Designing a minibinder against an archaeal universal stress protein

A leucine on a strand near the target's C-terminus lay at the heart of the binding site, offering a nonpolar side chain in a stretch of backbone open to pairing with another strand. The target was universal stress protein A from Euryarchaeota, and the binder was a 92-residue miniprotein. All structures and effects on binding described here were predicted by computation, and none was measured.

Target sequence: MFKRILFPTDFSEPSMKVLGYIPTLREAGTREVVLVHVIDSKDVTLIASGGQGFLGTVPDQETEAQKRLREEIHHHIINTRRALEKQGVEVIVRVPIGSPGKEIVNTADVEGASLIVIGSHGRSNIRDRLLGTVSEYVIKNAHQPVLVIKRDVAAQK

Starting binder: HKKQNLGKAAVLADEKVLEANALGFFDSYTLNDIIDIFEDNGFEVLEVDAFQAEADDGIESKYIVIFIFKGTEFDIYFPITKEVYEQLIPLL

Predicted structure:
Amino acid sequence: MFKRILFPTDFSEPSMKVLGYIPTLREAGTREVVLVHVIDSKDVTLIASGGQGFLGTVPDQETEAQKRLREEIHHHIINTRRALEKQGVEVIVRVPIGSPGKEIVNTADVEGASLIVIGSHGRSNIRDRLLGTVSEYVIKNAHQPVLVIKRDVAAQK
Amino acid sequence: HKKQNLGKAAVLADEKVLEANALGFFDSYTLNDIIDIFEDNGFEVLEVDAFQAEADDGIESKYIVIFIFKGTEFDIYFPITKEVYEQLIPLL
Repeated sequence: MFKRILFPTDFSEPSMKVLGYIPTLREAGTREVVLVHVIDSKDVTLIASGGQGFLGTVPDQETEAQKRLREEIHHHIINTRRALEKQGVEVIVRVPIGSPGKEIVNTADVEGASLIVIGSHGRSNIRDRLLGTVSEYVIKNAHQPVLVIKRDVAAQK
Repeated sequence: HKKQNLGKAAVLADEKVLEANALGFFDSYTLNDIIDIFEDNGFEVLEVDAFQAEADDGIESKYIVIFIFKGTEFDIYFPITKEVYEQLIPLL
């Protein structure tokens, strides 16, 4: 049923829990994973902004901080892709720039995913508590089912 | 009863069906059929609930059904139409 799934990740522990569920999804029919990492546009320094504010010239296309971020993202993508491939799924990588929730929904539509699999904080029931801003946006706006992996980190009673 | 996977029974090649991957389930299947499909694939359903949410712009309501599974740390949210929501509520 869920032949192609979308796996958005910020490489945090909640999102990386998806790797543990890939075998179950494969038995249900999953064959392809679209690995999505959204570079939040608020984390990107615009060249026009920096150039206008400093010298009116175009500096290096990339600051040292931007280079480290890009290399870190690349490293995480490679490791995650390798982990997925070892579980016997084909991997498609997408790294859009924009608002995380919007880019996740758009990528699911463009890539023809039949399920979006996301990690979240807290409980599963949207009525009872916040799932996280990105998770809530995706659930409310996706055209596909959304599987939410809960992180059981709430205070124990 | 023979356990057949979803992949065979739910092969949907139509554009309308693909566009309604979640919505199309409730057009073609009853709630019990969908529960059976989940359980045949190893997802034991513990609870089903449905709710209305407002879109971020506050203009259009969204309708969502949630499947809660036994022994897992995940739930599955399906976008549904208002019509499906109204049909489901009495069953829940």

That leucine was the target's L147. In the starting complex, the binder's third strand ran beside it, with binder residues E73, D75 and Y77 making backbone hydrogen bonds to the target's K150, V148 and V146. Between them, the binder's F74 and I76 rested on L147 itself. Each trial altered the current lead, meaning the best design so far, and was judged against it.

Trial 1 made the changes D56L + F74M, and predicted affinity stayed about level. The leucine in the binder's loop lay against the target's Y137, as the aspartate had. On the third strand, methionine covered the same target residues as phenylalanine: Y21, L147 and I149. The binder's I66 also picked up the target's I126. A flexible nonpolar chain could apparently stand in for the ring, although neither change was tested alone. The starting design remained the current lead.

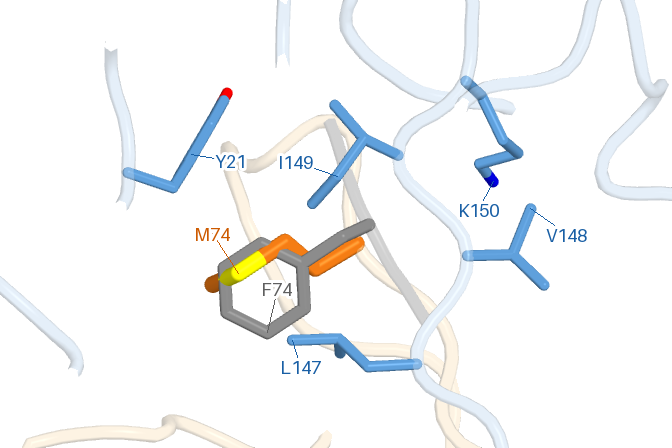
F74M beside the target's Y21, L147 and I149, with the old side chain in gray, the new one in orange and target residues in blue. Throughout, dashed lines are the polar contacts of just the one model drawn; only those that persist from model to model count as bonds in the text.

With L6M + F43Q, trial 2 was about as likely to bind as the current lead, by the model. Position 6, in the binder's first helix, had no steady contact with either side chain, and the loop glutamine gave up the faint touch of F43 on the target's A28. The binder shifted, bringing its F25, F26 and Y29 against the target's D109, S114 and M1, while its P79 left the target's H143. The rearrangement brought no net benefit, and the changes were dropped.

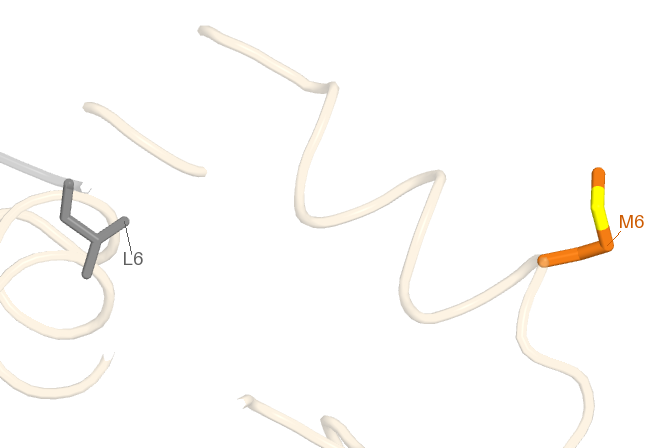
L6M, with the old binder overlaid on the new pose and no target residue near enough to show.

Trial 3 tried F43L alone, which was expected neither to help nor to hurt. Like glutamine, leucine made no steady contact with the target. The binder moved again, and its I64 came away from the target's I139. The ring at position 43 seemed to contribute little, and the current lead stood.

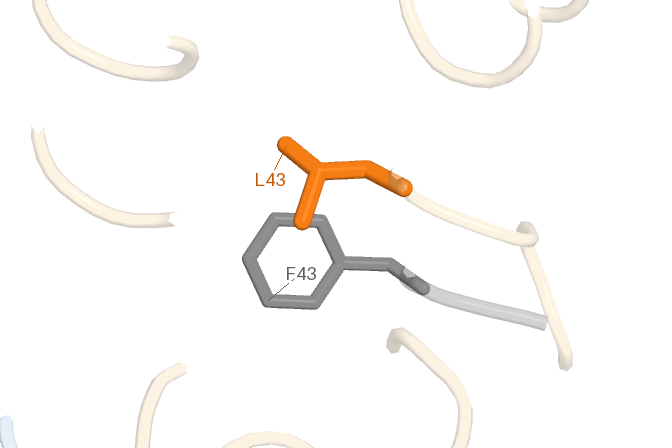
F43L, with the old binder superimposed on the new pose and no target residue within drawing range.

Trial 4 combined E54K + I76L and left predicted affinity much the same. On the binder's first strand, E54 had shared a backbone hydrogen bond with the target's K140, which the new lysine only grazed. Leucine at 76 rested on the target's L147, as its isomer had. In a shifted pose, the binder's F26 met the target's F2 and P145 and its Y29 met M1, while its P79 lost H143. Gains and losses may have cancelled, and the pair was not kept.

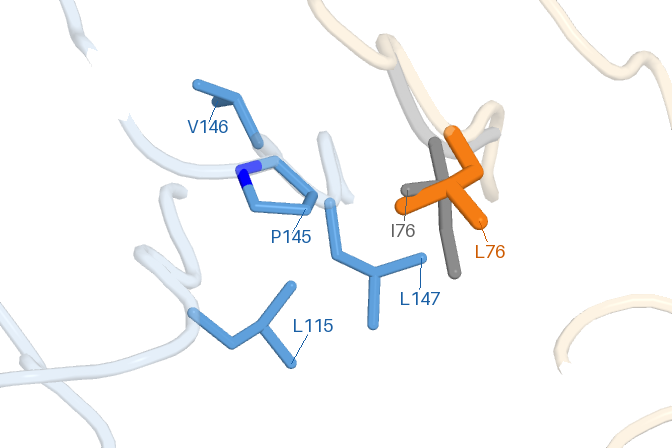
I76L near the target's L115, P145, V146 and L147.

In trial 5 the change was A10D, and predicted affinity increased. Neither alanine nor aspartate at this position in the binder's first helix made steady contact with the target. The binder settled differently, with its F38 now against the target's M1. The effect was presumably indirect, since the contacts did not explain why an aspartate should be favored. This design became the current lead.

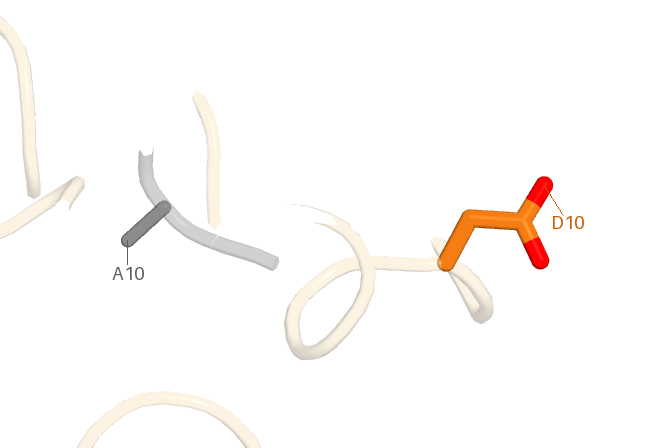
A10D, with the old binder laid over the new pose and no target residue close enough to appear.

Trial 6 introduced D10L + D14N, and predicted affinity rose sharply. Neither aspartate had been in steady contact with the target. Now the binder's L10 nestled against the target's F2 and L147, and its N14, one helical turn along, also lay against F2. The pose shifted so that the start of the helix engaged as well: the binder's L6 met the target's Y21, and both L6 and G7 formed backbone hydrogen bonds with the target's T24. In exchange, the binder's A22 left P145, and its F38 and F43 left M1.

A likely explanation was that a charged helix face had become suited to a nonpolar patch. Burying a carboxylate means stripping away its water at considerable cost, whereas burying leucine is favorable, and asparagine keeps roughly the shape of aspartate without the charge. The two changes came together, so the credit could not be divided. Both were carried forward in the new current lead.

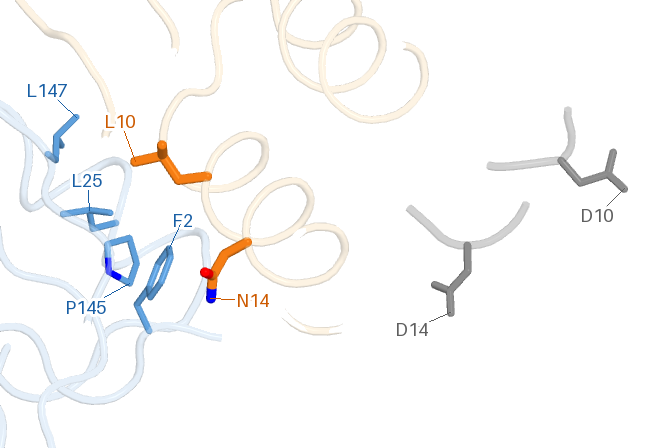
D10L and D14N with the target's F2, L25, P145 and L147, the old binder overlaid on the new pose.

Trial 7, L6Y + K62Y, gave a design less likely to bind, by the model. The tyrosine at 6 touched the target's Y21, T24 and L25 and hydrogen-bonded to the backbone of Y21, but the backbone bonds from binder positions 6 and 7 to T24 disappeared. On the second strand, Y62 lay against the target's K140 and N141 in place of the lysine's hydrogen bond to H143. The binder's D56 and E73 also lost hydrogen bonds to the target's N141 and Y21, though its I64 gained I139. The bulky rings may have displaced well-placed polar interactions, but either could have been responsible. Both were discarded.

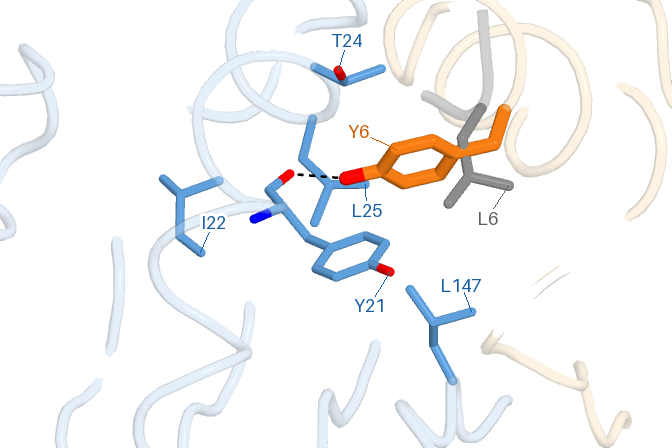
L6Y among the target's Y21, I22, T24, L25 and L147.

For trial 8, I68W + I76M produced no clear movement in predicted affinity. Tryptophan on the binder's second strand leaned on the target's N125, which isoleucine had only brushed. Methionine at 76 kept the target's L147 and extended to P145 and V146. Broader contact was not enough, perhaps because it covered little additional nonpolar surface, and the current lead was retained.

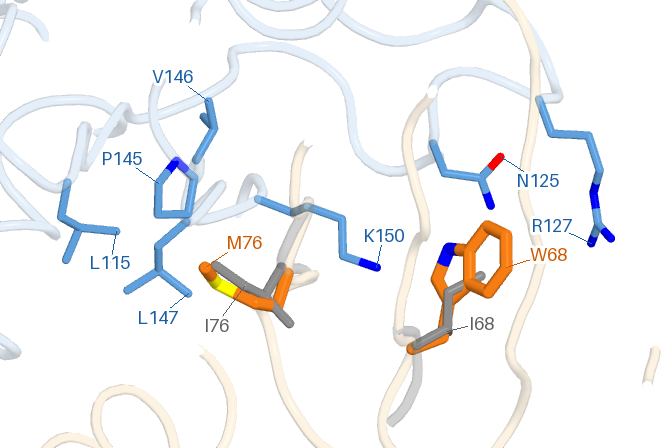
I76M and I68W, with target residues including N125, P145, V146 and L147.

Trial 9 tested N5R, and the binder was no more or less likely to bind, by the model. From the loop just before the first helix, both asparagine and arginine merely skimmed the target's T24. The added charge found no partner on the target, and the change was set aside.

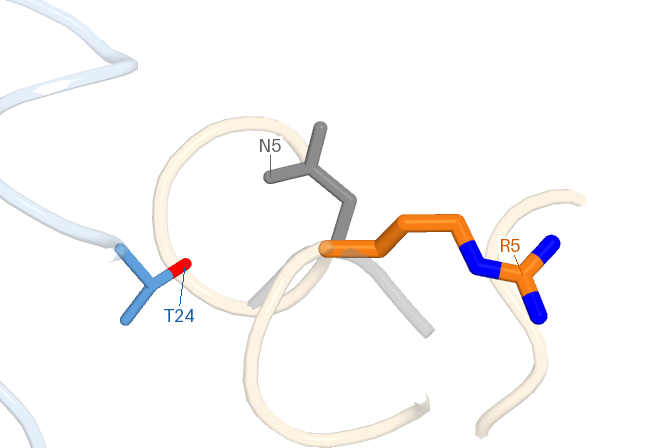
N5R next to the target's T24.

F78Y followed in trial 10, with predicted affinity essentially unchanged. Both rings, on the binder's third strand, lay against the target's P145, a familiar pairing of an aromatic residue with proline. The hydroxyl added no hydrogen bond to the target, and F78 stayed.

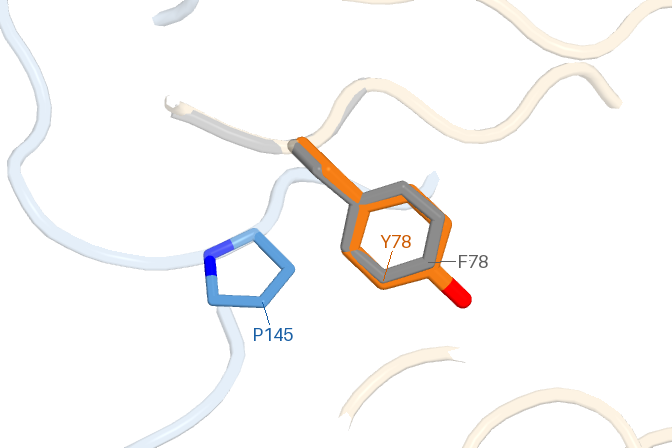
F78Y against the target's P145.

Trial 11 made E73F, which was expected to have little effect. The glutamate, in the loop entering the binder's third strand, had formed a salt bridge with the target's K17, hydrogen-bonded to Y21 and touched Y21 and I149. Phenylalanine gave these up and lay along the target's D152, A154 and A155 instead. The backbone pairing with the target's K150 survived, suggesting that it mattered more than the side chain, or that the new contacts offset the old. The glutamate was kept.

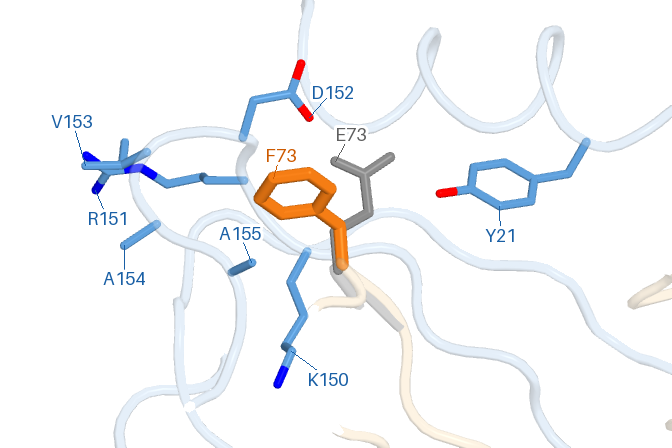
E73F with the target's Y21 and the stretch from K150 to A155.

Predicted affinity also held steady with D49W in trial 12. This first-strand aspartate had formed a salt bridge with the target's R127 in the starting design, but scarcely reached it in the current lead. Tryptophan made no steady contact, and the binder's E73 lost its hold on the target's Y21 and I149. Position 49 appeared peripheral in this pose, and the change was not adopted.

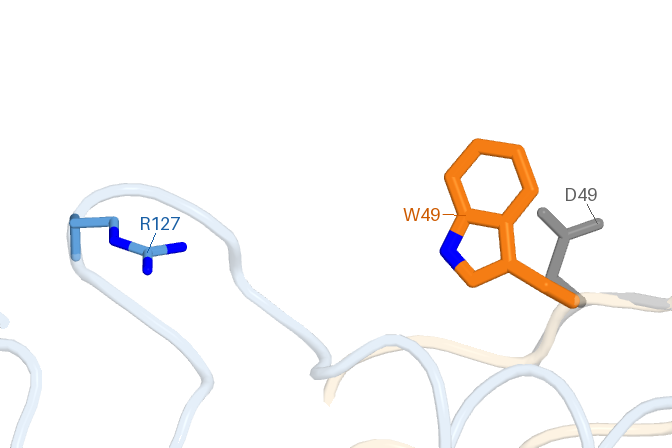
D49W near the target's R127.

Trial 13 examined F78I and found the design about equally likely to bind, by the model. Isoleucine sat on the target's P145 just as phenylalanine and tyrosine had. The proline evidently accepted nonpolar cover without requiring a ring. The current lead was unaltered.

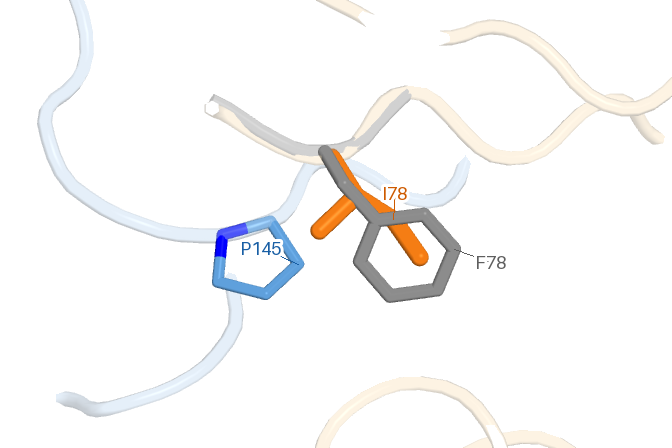
F78I beside the target's P145.

In trial 14, V11S neither raised nor lowered predicted affinity appreciably. Valine in the binder's first helix had rested on the target's M1 and F2, whereas serine hydrogen-bonded to the backbone of M1. At this edge of the nonpolar patch, a polar bond seemed a fair exchange for the lost packing. Valine was retained.

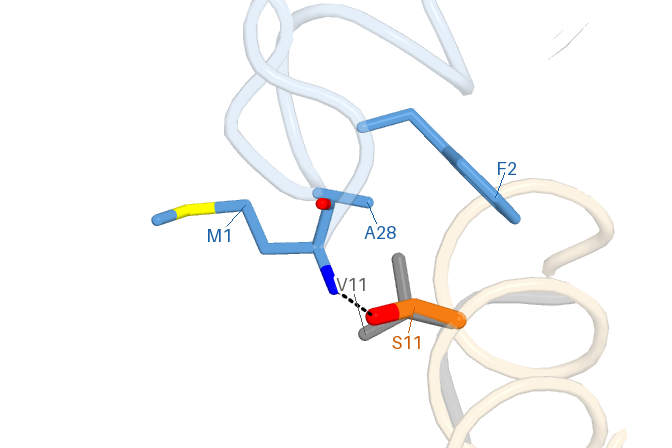
V11S with the target's M1, F2 and A28.

Trial 15 was K62N, expected to make no real difference. The binder's lysine had hydrogen-bonded to the target's H143, and the shorter asparagine bonded to the backbone of K140 instead. One polar link replaced another, and the change was not taken up.

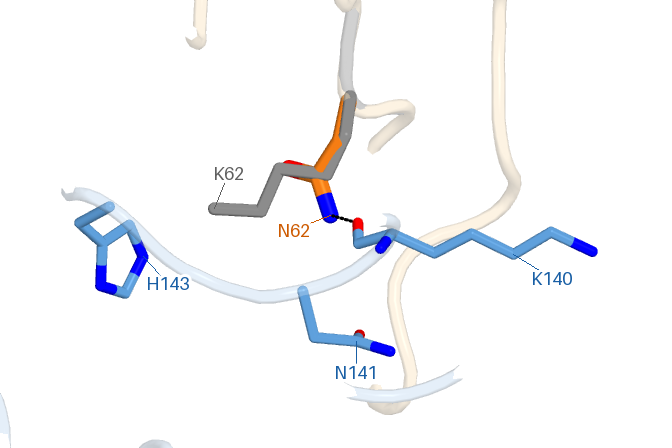
K62N facing the target's K140, N141 and H143.

With P79N in trial 16, predicted affinity remained near that of the current lead. Proline on the binder's third strand had lain against the target's Q144 and P145, while asparagine made hydrogen bonds to the backbone of A142, H143 and Q144. The binder's K62 moved from H143 to the target's K140 and N141. Such bonds may gain little where they only replace bonds to water, and P79 stayed.

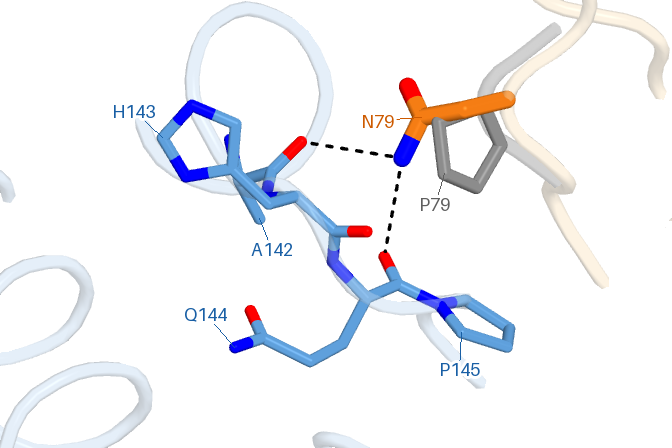
P79N along the target's A142, H143, Q144 and P145.

Trial 17 substituted K62V, and predicted affinity was little affected. Valine could not hydrogen-bond to the target's H143 and hardly touched K140, while the binder's I64 gained contact with I139. The lysine's bond therefore looked dispensable, so its loss alone was unlikely to explain trial 7, although tyrosine at 62 was never tested separately. The change was not kept.

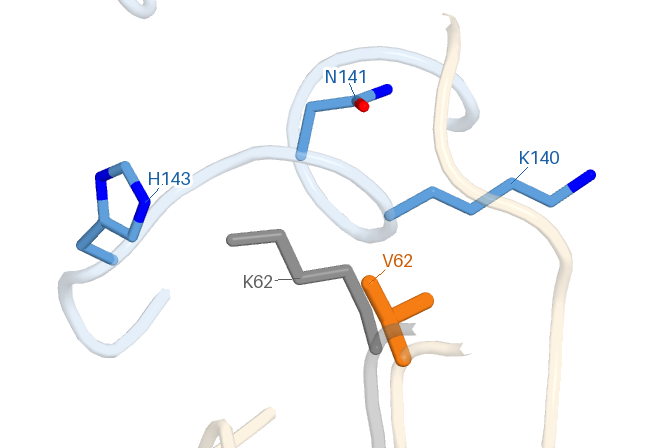
K62V near the target's K140, N141 and H143.

The best design overall came from trial 6. It differed from the start by A10L + D14N and was far more likely to bind, by the model, with a confidently predicted interface.

Final binder: HKKQNLGKALVLANEKVLEANALGFFDSYTLNDIIDIFEDNGFEVLEVDAFQAEADDGIESKYIVIFIFKGTEFDIYFPITKEVYEQLIPLL

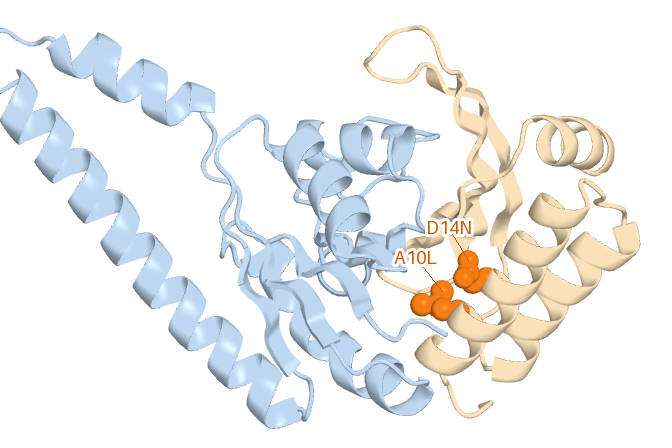
The final complex, with the target in pale blue, the binder in pale orange and the side chains that differ from the start as orange spheres.

For this target, the predictions favored a paired strand with a helix docked beside it. Binder positions 73, 75 and 77 supplied backbone bonds to the target's K150, V148 and V146, and positions 74, 76 and 78 supplied largely nonpolar side chains over L147 and its neighbors, with some freedom of shape. The binder's D75 formed a salt bridge with the target's K150 and its Y77 covered I126, I139 and V148, though neither was varied.

On the helix, the predictions favored leucine at 10 together with a neutral asparagine at 14 over the target's F2 and L147, and L6 and G7 held close to T24. They argued against keeping aspartates at both 10 and 14, and against placing tyrosines at both 6 and 62. Larger side chains or new hydrogen bonds around the rim brought no predicted gain.